Scientist: The starting design is a nanobody against a bacterial DnaD domain-containing protein.

The target sequence is: MFFSVEFICSVGIPLSEIAITELGEFCNTFGSELIIEAVNRAIDENAPKWRYIRSILVSWEKKRVKTINDVAALDSQFEISK

The nanobody sequence is: EVQLVESGGGLVQAGGSLRLSCAASGFLSPNHVMTWYRQAPGKEREWVAAITGKSRTNYADSVKGRFTISRDNSKNTVYLQMNSLKPEDTAVYYCNVVDFWSATGPTTYWGQGTQVTVSS

Here is the predicted structure of the unmutated complex.
């Protein structure tokens, strides 16, 4: 069962069929924990929509994020490099 | 197994307030989402508001600014504070939980619903 779709929909973010296809591709790259974290960040930024979630996931893909700890490390580096 | 019990529904005049409760029996992982849905007669079930296990919230545009979802972790209970109620808020309100615990995959639970009726 594709639970990432269920999570995103349960928090009130509608997904088009195209968005579901893209999400499936990201699920091949990221585990469910990282997908959930990207969604939580979109909610925190008051941008609960697929386009914003997608931008987070694309950024993490380019930076080779593999775990939630990698995301925490990126947050720390971002603050330092400003 | 998780069971959900909604309470707090009733009849109220337009402009009034109600507070709905959804008590969960059983254990929920940190990755769960508790959601309020509503369904008016002859209409599709409508997503209203959600709160995550980490207390992040989201609202439908039609209720934003009037409804507040909150949780009391000591009671394993989620609340929906509904203010400035309108007749179009009349519906059966359902509590939903999706628990995303990875050992068995996502598990979905529904309550029986509680009726909210807003008279003009």
């Amino acid at each position: 069962m594709f639970f990432s779709v269920e999570f995103i929909c349960s928090v009130g973010i509608p997904l088009s069929e195209i968005a579901i296809t893209e999400l499936g591709e990201f699920c091949n790259t990221f585990g469910s924990e990282l997908i959930i974290e990207a969604v939580n960040r979109a909610i925190d930024e008051n941008a609960p929509k697929w386009r914003y979630i997608r931008s987070i996931l694309v950024s993490w893909e380019k930076k080779r994020v593999k775990t939630i700890n990698d995301v925490a490390a990126l947050d720390s580096q971002f603050e330092i490099s400003k | 197994e998780v069971q959900l019990v909604e309470s707090g529904g009733g009849l109220v005049q337009a402009g009034g307030s109600l507070r709905l409760s959804c008590a969960a029996s059983g254990f929920l992982s940190p990755n769960h989402v508790m959601t309020w849905y509503r369904q008016a007669p002859g209409k599709e079930r409508e997503w209203v508001a959600a709160i995550t296990g980490k207390s992040r919230t989201n609202y439908a545009d039609s209720v934003k600014g009037r409804f507040t979802i909150s949780r009391d972790n000591s009671k394993n209970t989620v609340y929906l504070q509904m203010n400035s109620l309108k007749p179009e808020d009349t519906a059966v309100y359902y509590c939903n939980v999706v628990d995303f615990w990875s050992a068995t995959g996502p598990t979905t639970y529904w309550g029986q619903g509680t009726q909210v009726t807003v008279s003009s």

Numbering each chain sequentially, how does it sit?

Colleague: Every structure and binding verdict here comes from computation, not experiment. The site is mostly helical. Binder V33 rests against target F7, S10 and V11, while binder T35, W47 and N58 hydrogen-bond to the target backbone at S10 or V11. In CDR3, F100 covers target F3, E6 and F7, and in CDR2, R56 forms a salt bridge with target D44.

Scientist: Taking this as the baseline, what do N31->F, G53->S and P106->V do in the binder?

Colleague: They bring a predicted gain. Binder N31 only grazes target F7 and I36, whereas F31 nestles against both and F3, plausibly because its ring suits that hydrophobic patch. V106 meets target F2 where proline meets F3, and S53 makes no lasting contact. Binder T35 and T108 lose hydrogen bonds and A50 loosens from target V11, yet the trio becomes the baseline.

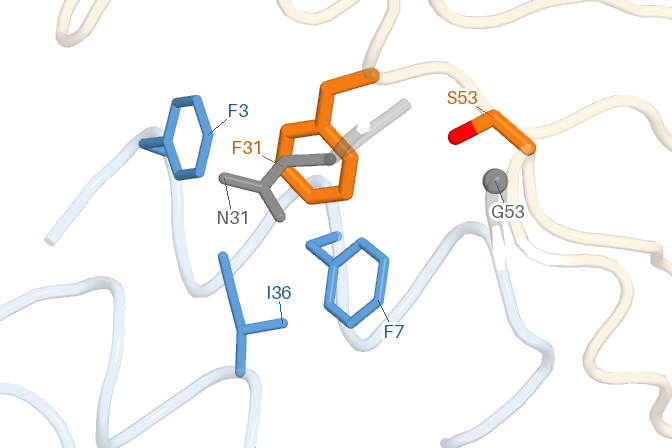
N31->F and G53->S with target F3, F7 and I36; old side chains are gray, new ones orange and target residues blue. In every panel, a dashed line is a polar contact in that particular model; a bond that most other predictions lack is treated as absent in the text.

Scientist: What about V33->I, T35->Y and A50->S?

Colleague: That candidate is expected to be a much weaker binder, and it has no reliable placement. All three original residues lie by target S10, so larger side chains may crowd it.

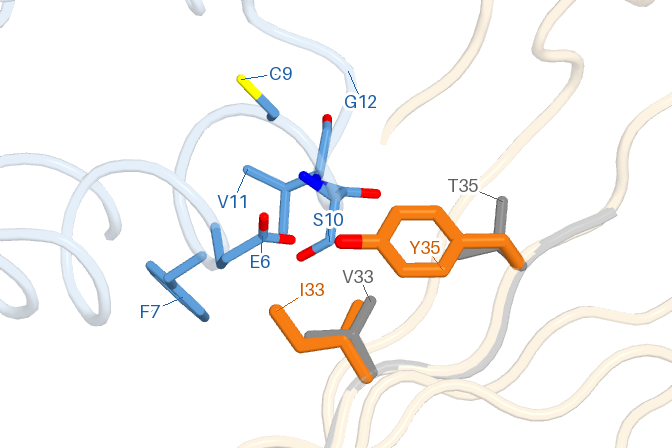
V33->I and T35->Y overlaid on the baseline pose, with target E6, F7 and C9 through G12.

Scientist: And R56->P, V98->I and S102->T?

Colleague: These are expected to reduce affinity. Binder P56 touches target N40 and I43 but cannot replace arginine's salt bridge to D44, the likeliest cost. I98 only brushes the target, T102 loses serine's faint contact with F3, and a new hydrogen bond from binder T52 to target N40 doesn't compensate.

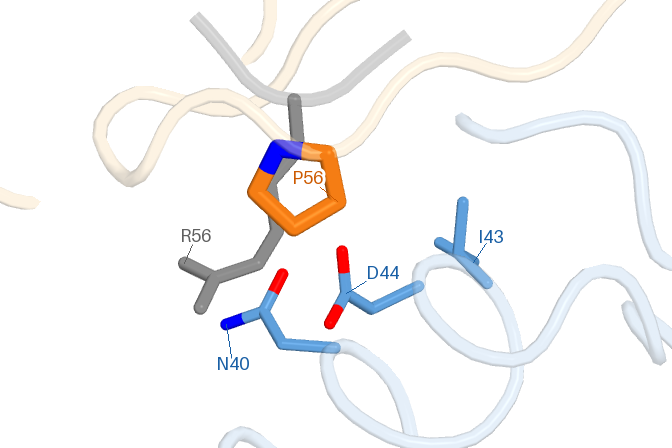
R56->P with target N40, I43 and D44.

Scientist: How do H32->F, S55->G and A103->N fare?

Colleague: They are expected to enhance affinity and are carried forward. Positions 32 and 55 make no sustained contact before or after, and N103 skims target F3 as alanine does. Binder T35 regains its bond to the S10 backbone and V106 settles against target F3, so the effect may be indirect.

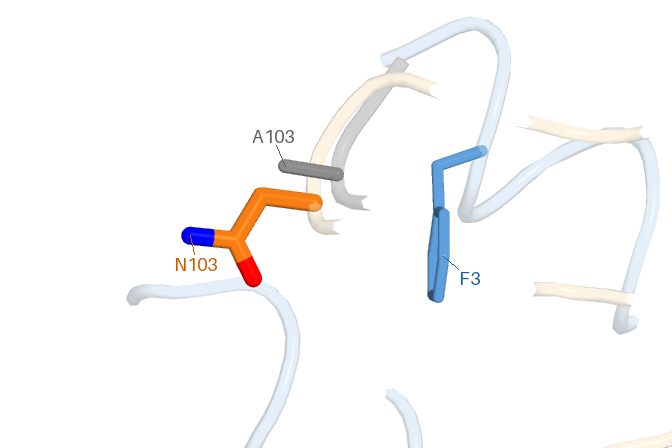
A103->N with target F3.

Scientist: Suppose we make F31->H, T52->D, N58->S and F100->L.

Colleague: The predicted loss is large, with no dependable pose. Both phenylalanines that cover target F3 and F7 are replaced, and serine may be too short for N58's backbone bond. Aspartate also brings charge near hydrophobic target F7 and V11.

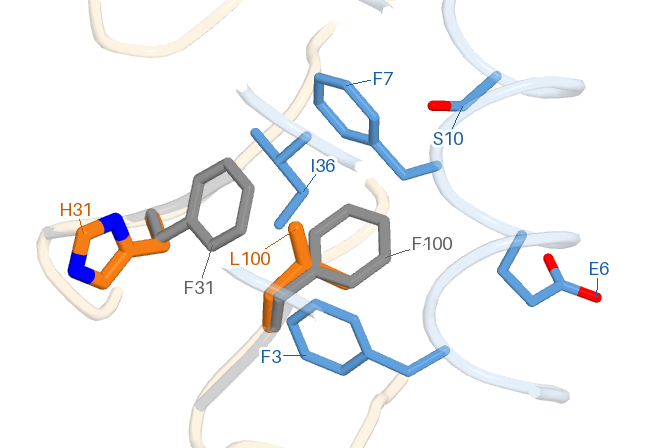
F100->L and F31->H overlaid on the baseline pose, with target F3, E6, F7, S10 and I36.

Scientist: What happens with A50->L, N58->F and N103->F?

Colleague: Expect a far weaker binder, whose position is uncertain. A phenyl ring at 58 cannot hydrogen-bond to the backbone of target V11, and leucine may not fit where A50 skirts S10 and V11.

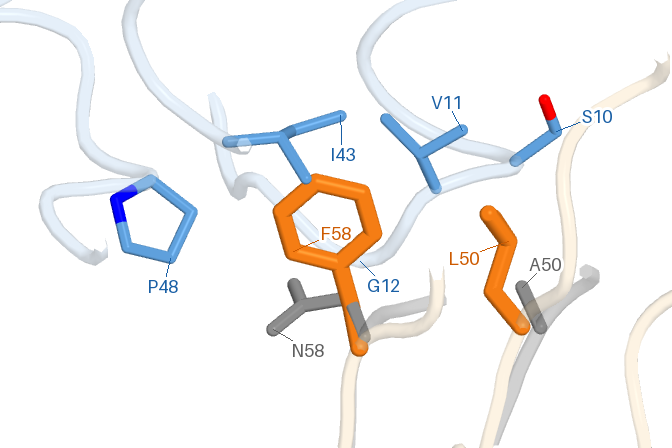
N58->F and A50->L overlaid on the baseline pose, with target S10, V11, G12, I43 and P48.

Scientist: And V33->I with N58->I and S102->T?

Colleague: A steep predicted loss, without a trustworthy pose. An earlier candidate stays docked with T102, so suspicion falls on the isoleucines. One may overfill valine's place against target F7, S10 and V11, and the other removes N58's bonding amide.

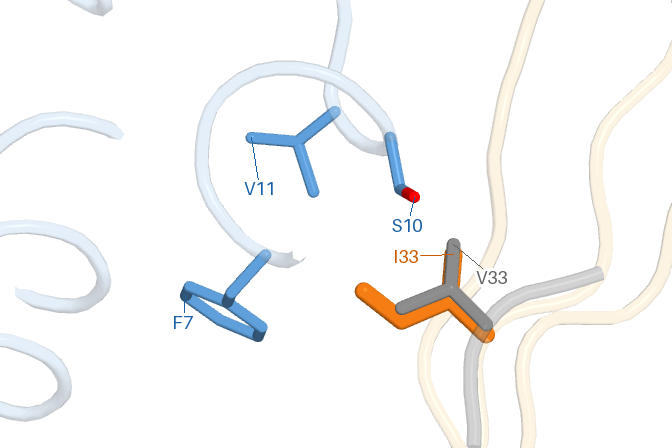
V33->I with target F7, S10 and V11.

Scientist: How about R56->F, T57->N, F100->T and S102->P?

Colleague: They are expected to reduce affinity sharply, and no convincing complex emerges. The charge that pairs with target D44 disappears, as does the ring over F3, E6 and F7. Those probably matter more than the light contacts of binder T57 and S102.

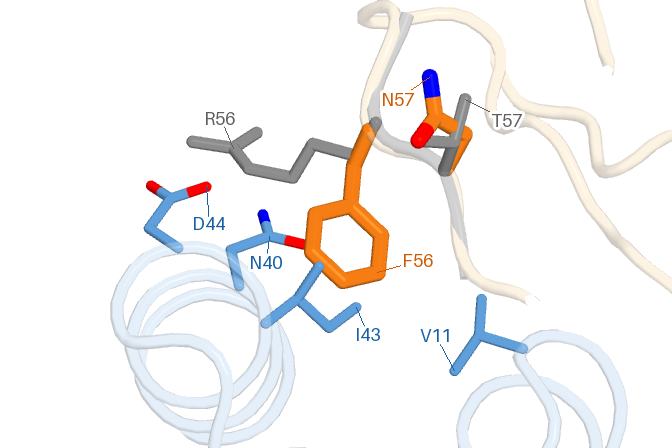
R56->F and T57->N overlaid on the baseline pose, with target V11, N40, I43 and D44.

Scientist: What do F31->G, R56->Y and N103->S give?

Colleague: A much weaker predicted binder with no settled orientation. Glycine leaves no side chain to cover target F3, F7 and I36, and tyrosine cannot form a salt bridge with D44. Either could account for it.

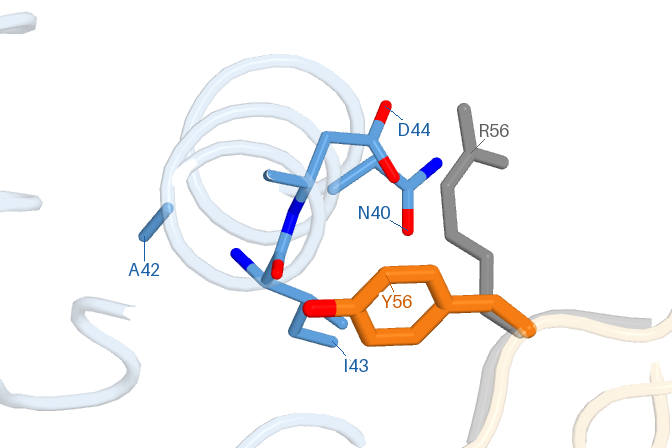
R56->Y overlaid on the baseline pose, with target N40, A42, I43 and D44.

Scientist: Consider T52->I, N58->G and V106->I.

Colleague: That is a major predicted loss, with the docking unresolved. Glycine removes the side chain that bonds to target V11 and lies against P48. Isoleucine is a modest change from binder V106, which meets target F2, F3 and E6, but its share can't be separated.

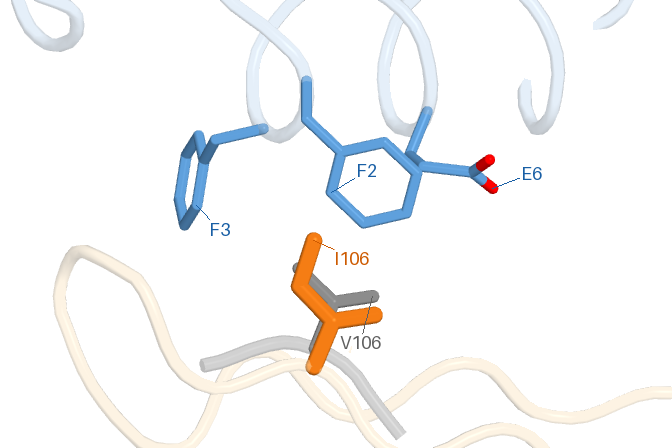
V106->I overlaid on the baseline pose, with target F2, F3 and E6.

Scientist: What of V33->E, R56->D and S102->W?

Colleague: These are expected to cut affinity heavily, leaving the pose in doubt. Glutamate would put charge against hydrophobic target F7 and V11, while aspartate at 56 would likely repel D44. Tryptophan adds bulk where serine just reaches target F3.

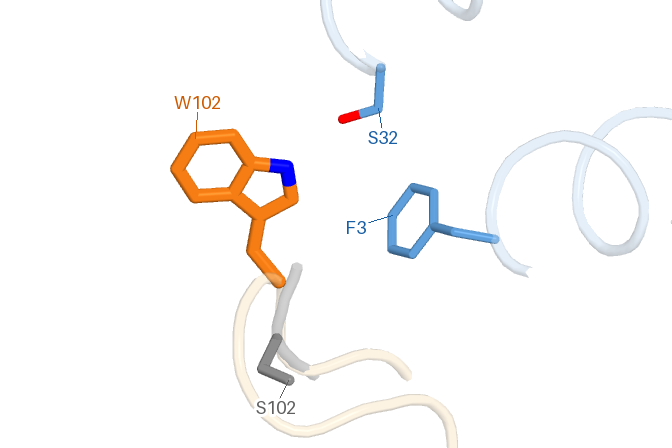
S102->W overlaid on the baseline pose, with target F3 and S32.

Scientist: And A50->T, R56->V and S102->H?

Colleague: Again the predicted loss is large and the placement unreliable. Valine is too short and uncharged to replace arginine at target N40 and D44. The other substitutions enlarge small residues with only glancing contacts, which may add crowding.

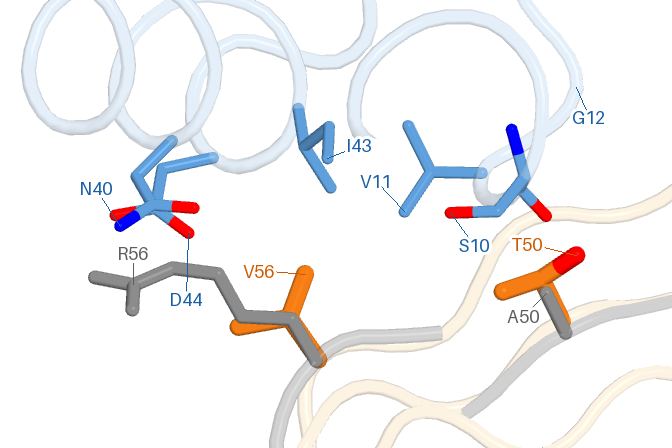
R56->V and A50->T overlaid on the baseline pose, with target S10, V11, G12, N40, I43 and D44.

Scientist: Where do F31->W, T35->D and N103->G lead?

Colleague: To a far weaker predicted binder, lacking a credible pose. Tryptophan keeps an aromatic ring but may be too large for phenylalanine's spot. Aspartate cannot donate a hydrogen bond as threonine can, and would set a charge by the backbone of target S10.

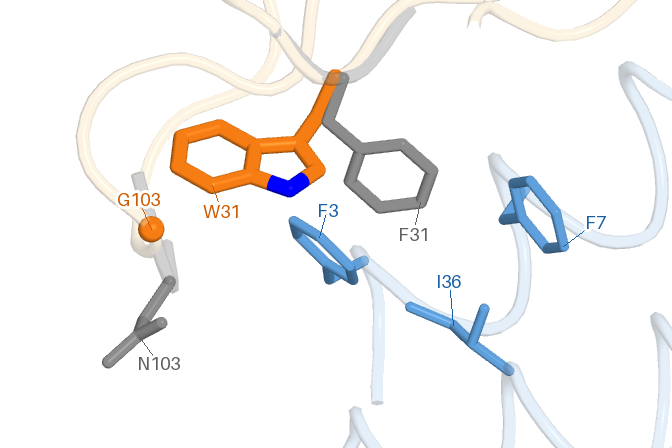
F31->W and N103->G overlaid on the baseline pose, with target F3, F7 and I36.

Scientist: Take F31->I, V33->A, N58->R and F100->W.

Colleague: Affinity is expected to fall a long way, and no pose is well supported. Binder positions 31, 33 and 100 all meet target F7. They stay hydrophobic but change size and shape, suggesting that fit matters, although losing N58's bond could also explain it.

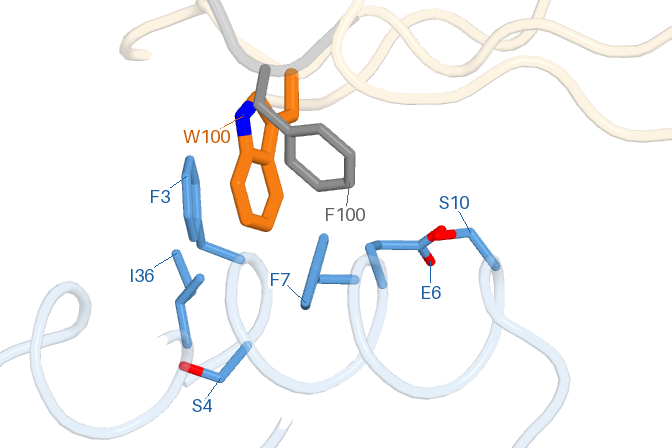
F100->W overlaid on the baseline pose, with target F3, S4, E6, F7, S10 and I36.

Scientist: What about A50->L, R56->K, N58->D and F100->G?

Colleague: The set gives a severe predicted loss with no clear docking. Lysine retains the charge facing target D44, but aspartate lacks N58's hydrogen-bond donor and glycine strips the ring from target F3 and F7. Lysine alone might still be tolerated.

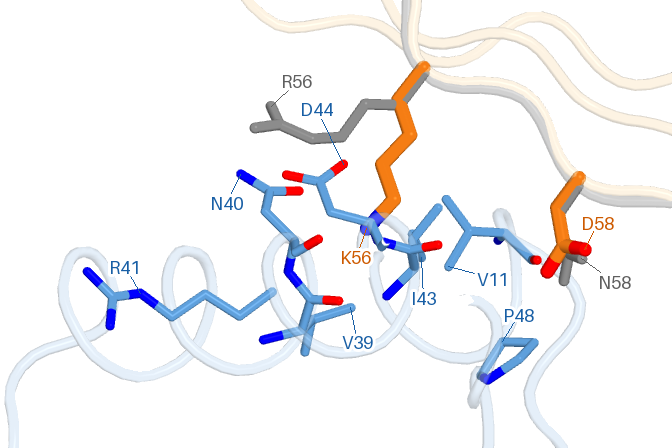
R56->K and N58->D overlaid on the baseline pose, with target V11, V39, N40, R41, I43, D44 and P48.

Scientist: And R56->Y, T57->E, F100->Y and S102->G?

Colleague: This is expected to be a much weaker binder, of uncertain orientation. With arginine gone and glutamate beside target I43, the binder loses positive charge and gains negative charge near D44. Tyrosine at 100 adds only a hydroxyl, whose effect is unclear.

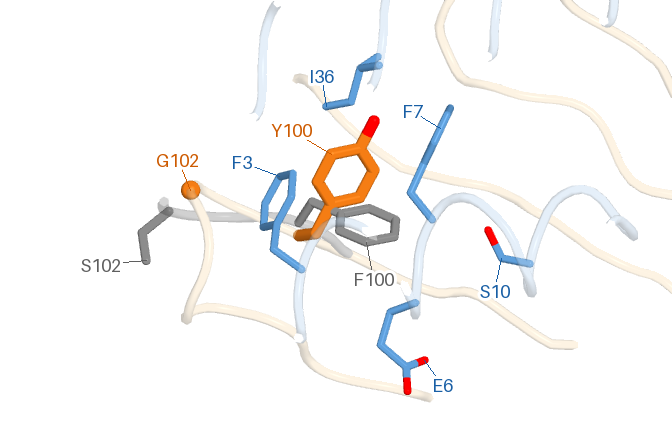
F100->Y and S102->G overlaid on the baseline pose, with target F3, E6, F7, S10 and I36.

Scientist: How do F31->Y, T57->L, N58->W and V106->F compare?

Colleague: They bring a large predicted loss, and the complex is poorly defined. Tryptophan is unlikely to reproduce asparagine's bond to target V11, and bigger side chains at 31 and 106 may crowd target F3 between them.

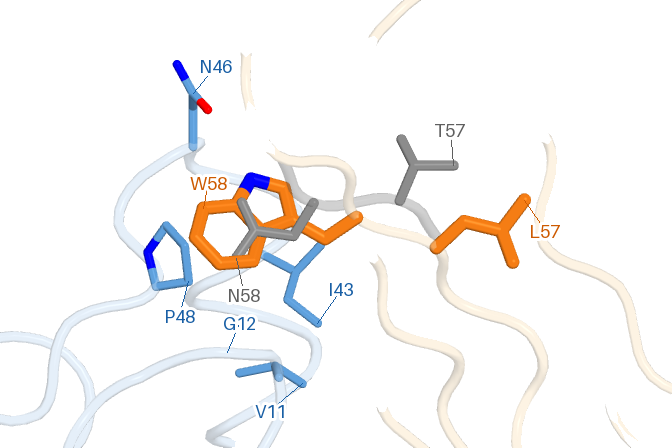
N58->W and T57->L with target V11, G12, I43, N46 and P48.

Scientist: What do K54->G, W101->P, G105->S and T107->K do?

Colleague: That candidate is expected to be a stronger binder and becomes the baseline. None of the old residues holds a lasting contact, and of the new ones only S105 grazes target F3. Binder N103 gains a hydrogen bond to target S32. Proline may help shape CDR3, but the contacts don't identify which substitution helps.

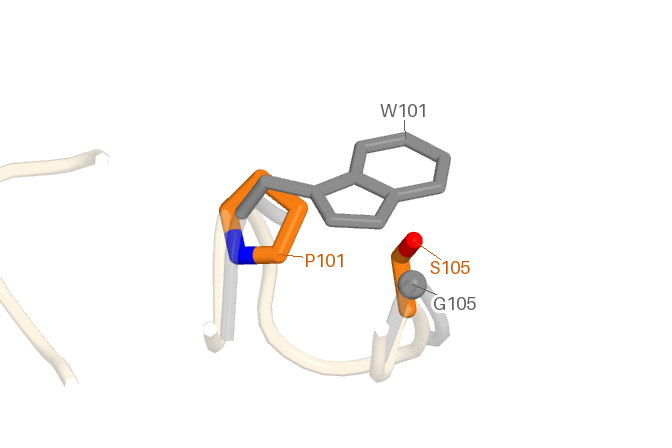
G105->S and W101->P, with no target residue close enough to be drawn.

Scientist: Which design is best overall?

Colleague: That one, combining all three retained sets. It is expected to be a much stronger binder than the start, though its modelled interface is only moderately certain.

Its sequence is: EVQLVESGGGLVQAGGSLRLSCAASGFLSPFFVMTWYRQAPGKEREWVAAITSGGRTNYADSVKGRFTISRDNSKNTVYLQMNSLKPEDTAVYYCNVVDFPSNTSVKTYWGQGTQVTVSS

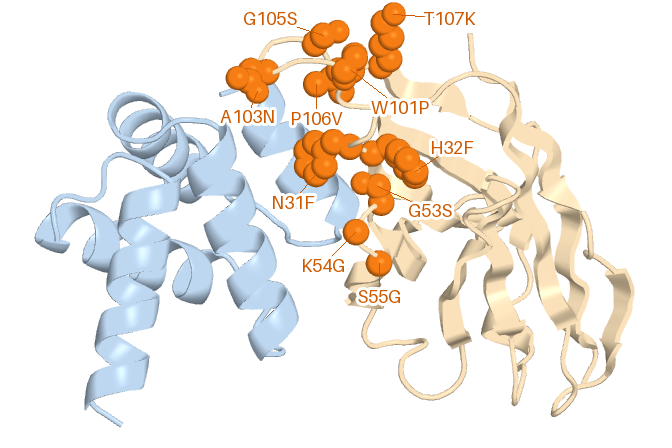
The final complex, with the target pale blue, the binder pale orange and side chains that differ from the start as orange spheres.

Scientist: So what does this target want from a binder?

Colleague: The predictions favor well-fitted hydrophobic cover for target F2, F3, F7, V11 and I36, from phenylalanines at binder 31 and 100 and valines at 33 and 106. Around that, they favor T35, W47 and N58 bonding to the target backbone, N103 bonding to target S32, and arginine at 56 pairing with target D44.

They disfavor crowding near target S10, burying charge, and replacing binder R56, N58 or F100, although no substitution appears alone. The predicted gains all come from changing loop residues at or beyond the interface's edge while keeping its central side chains.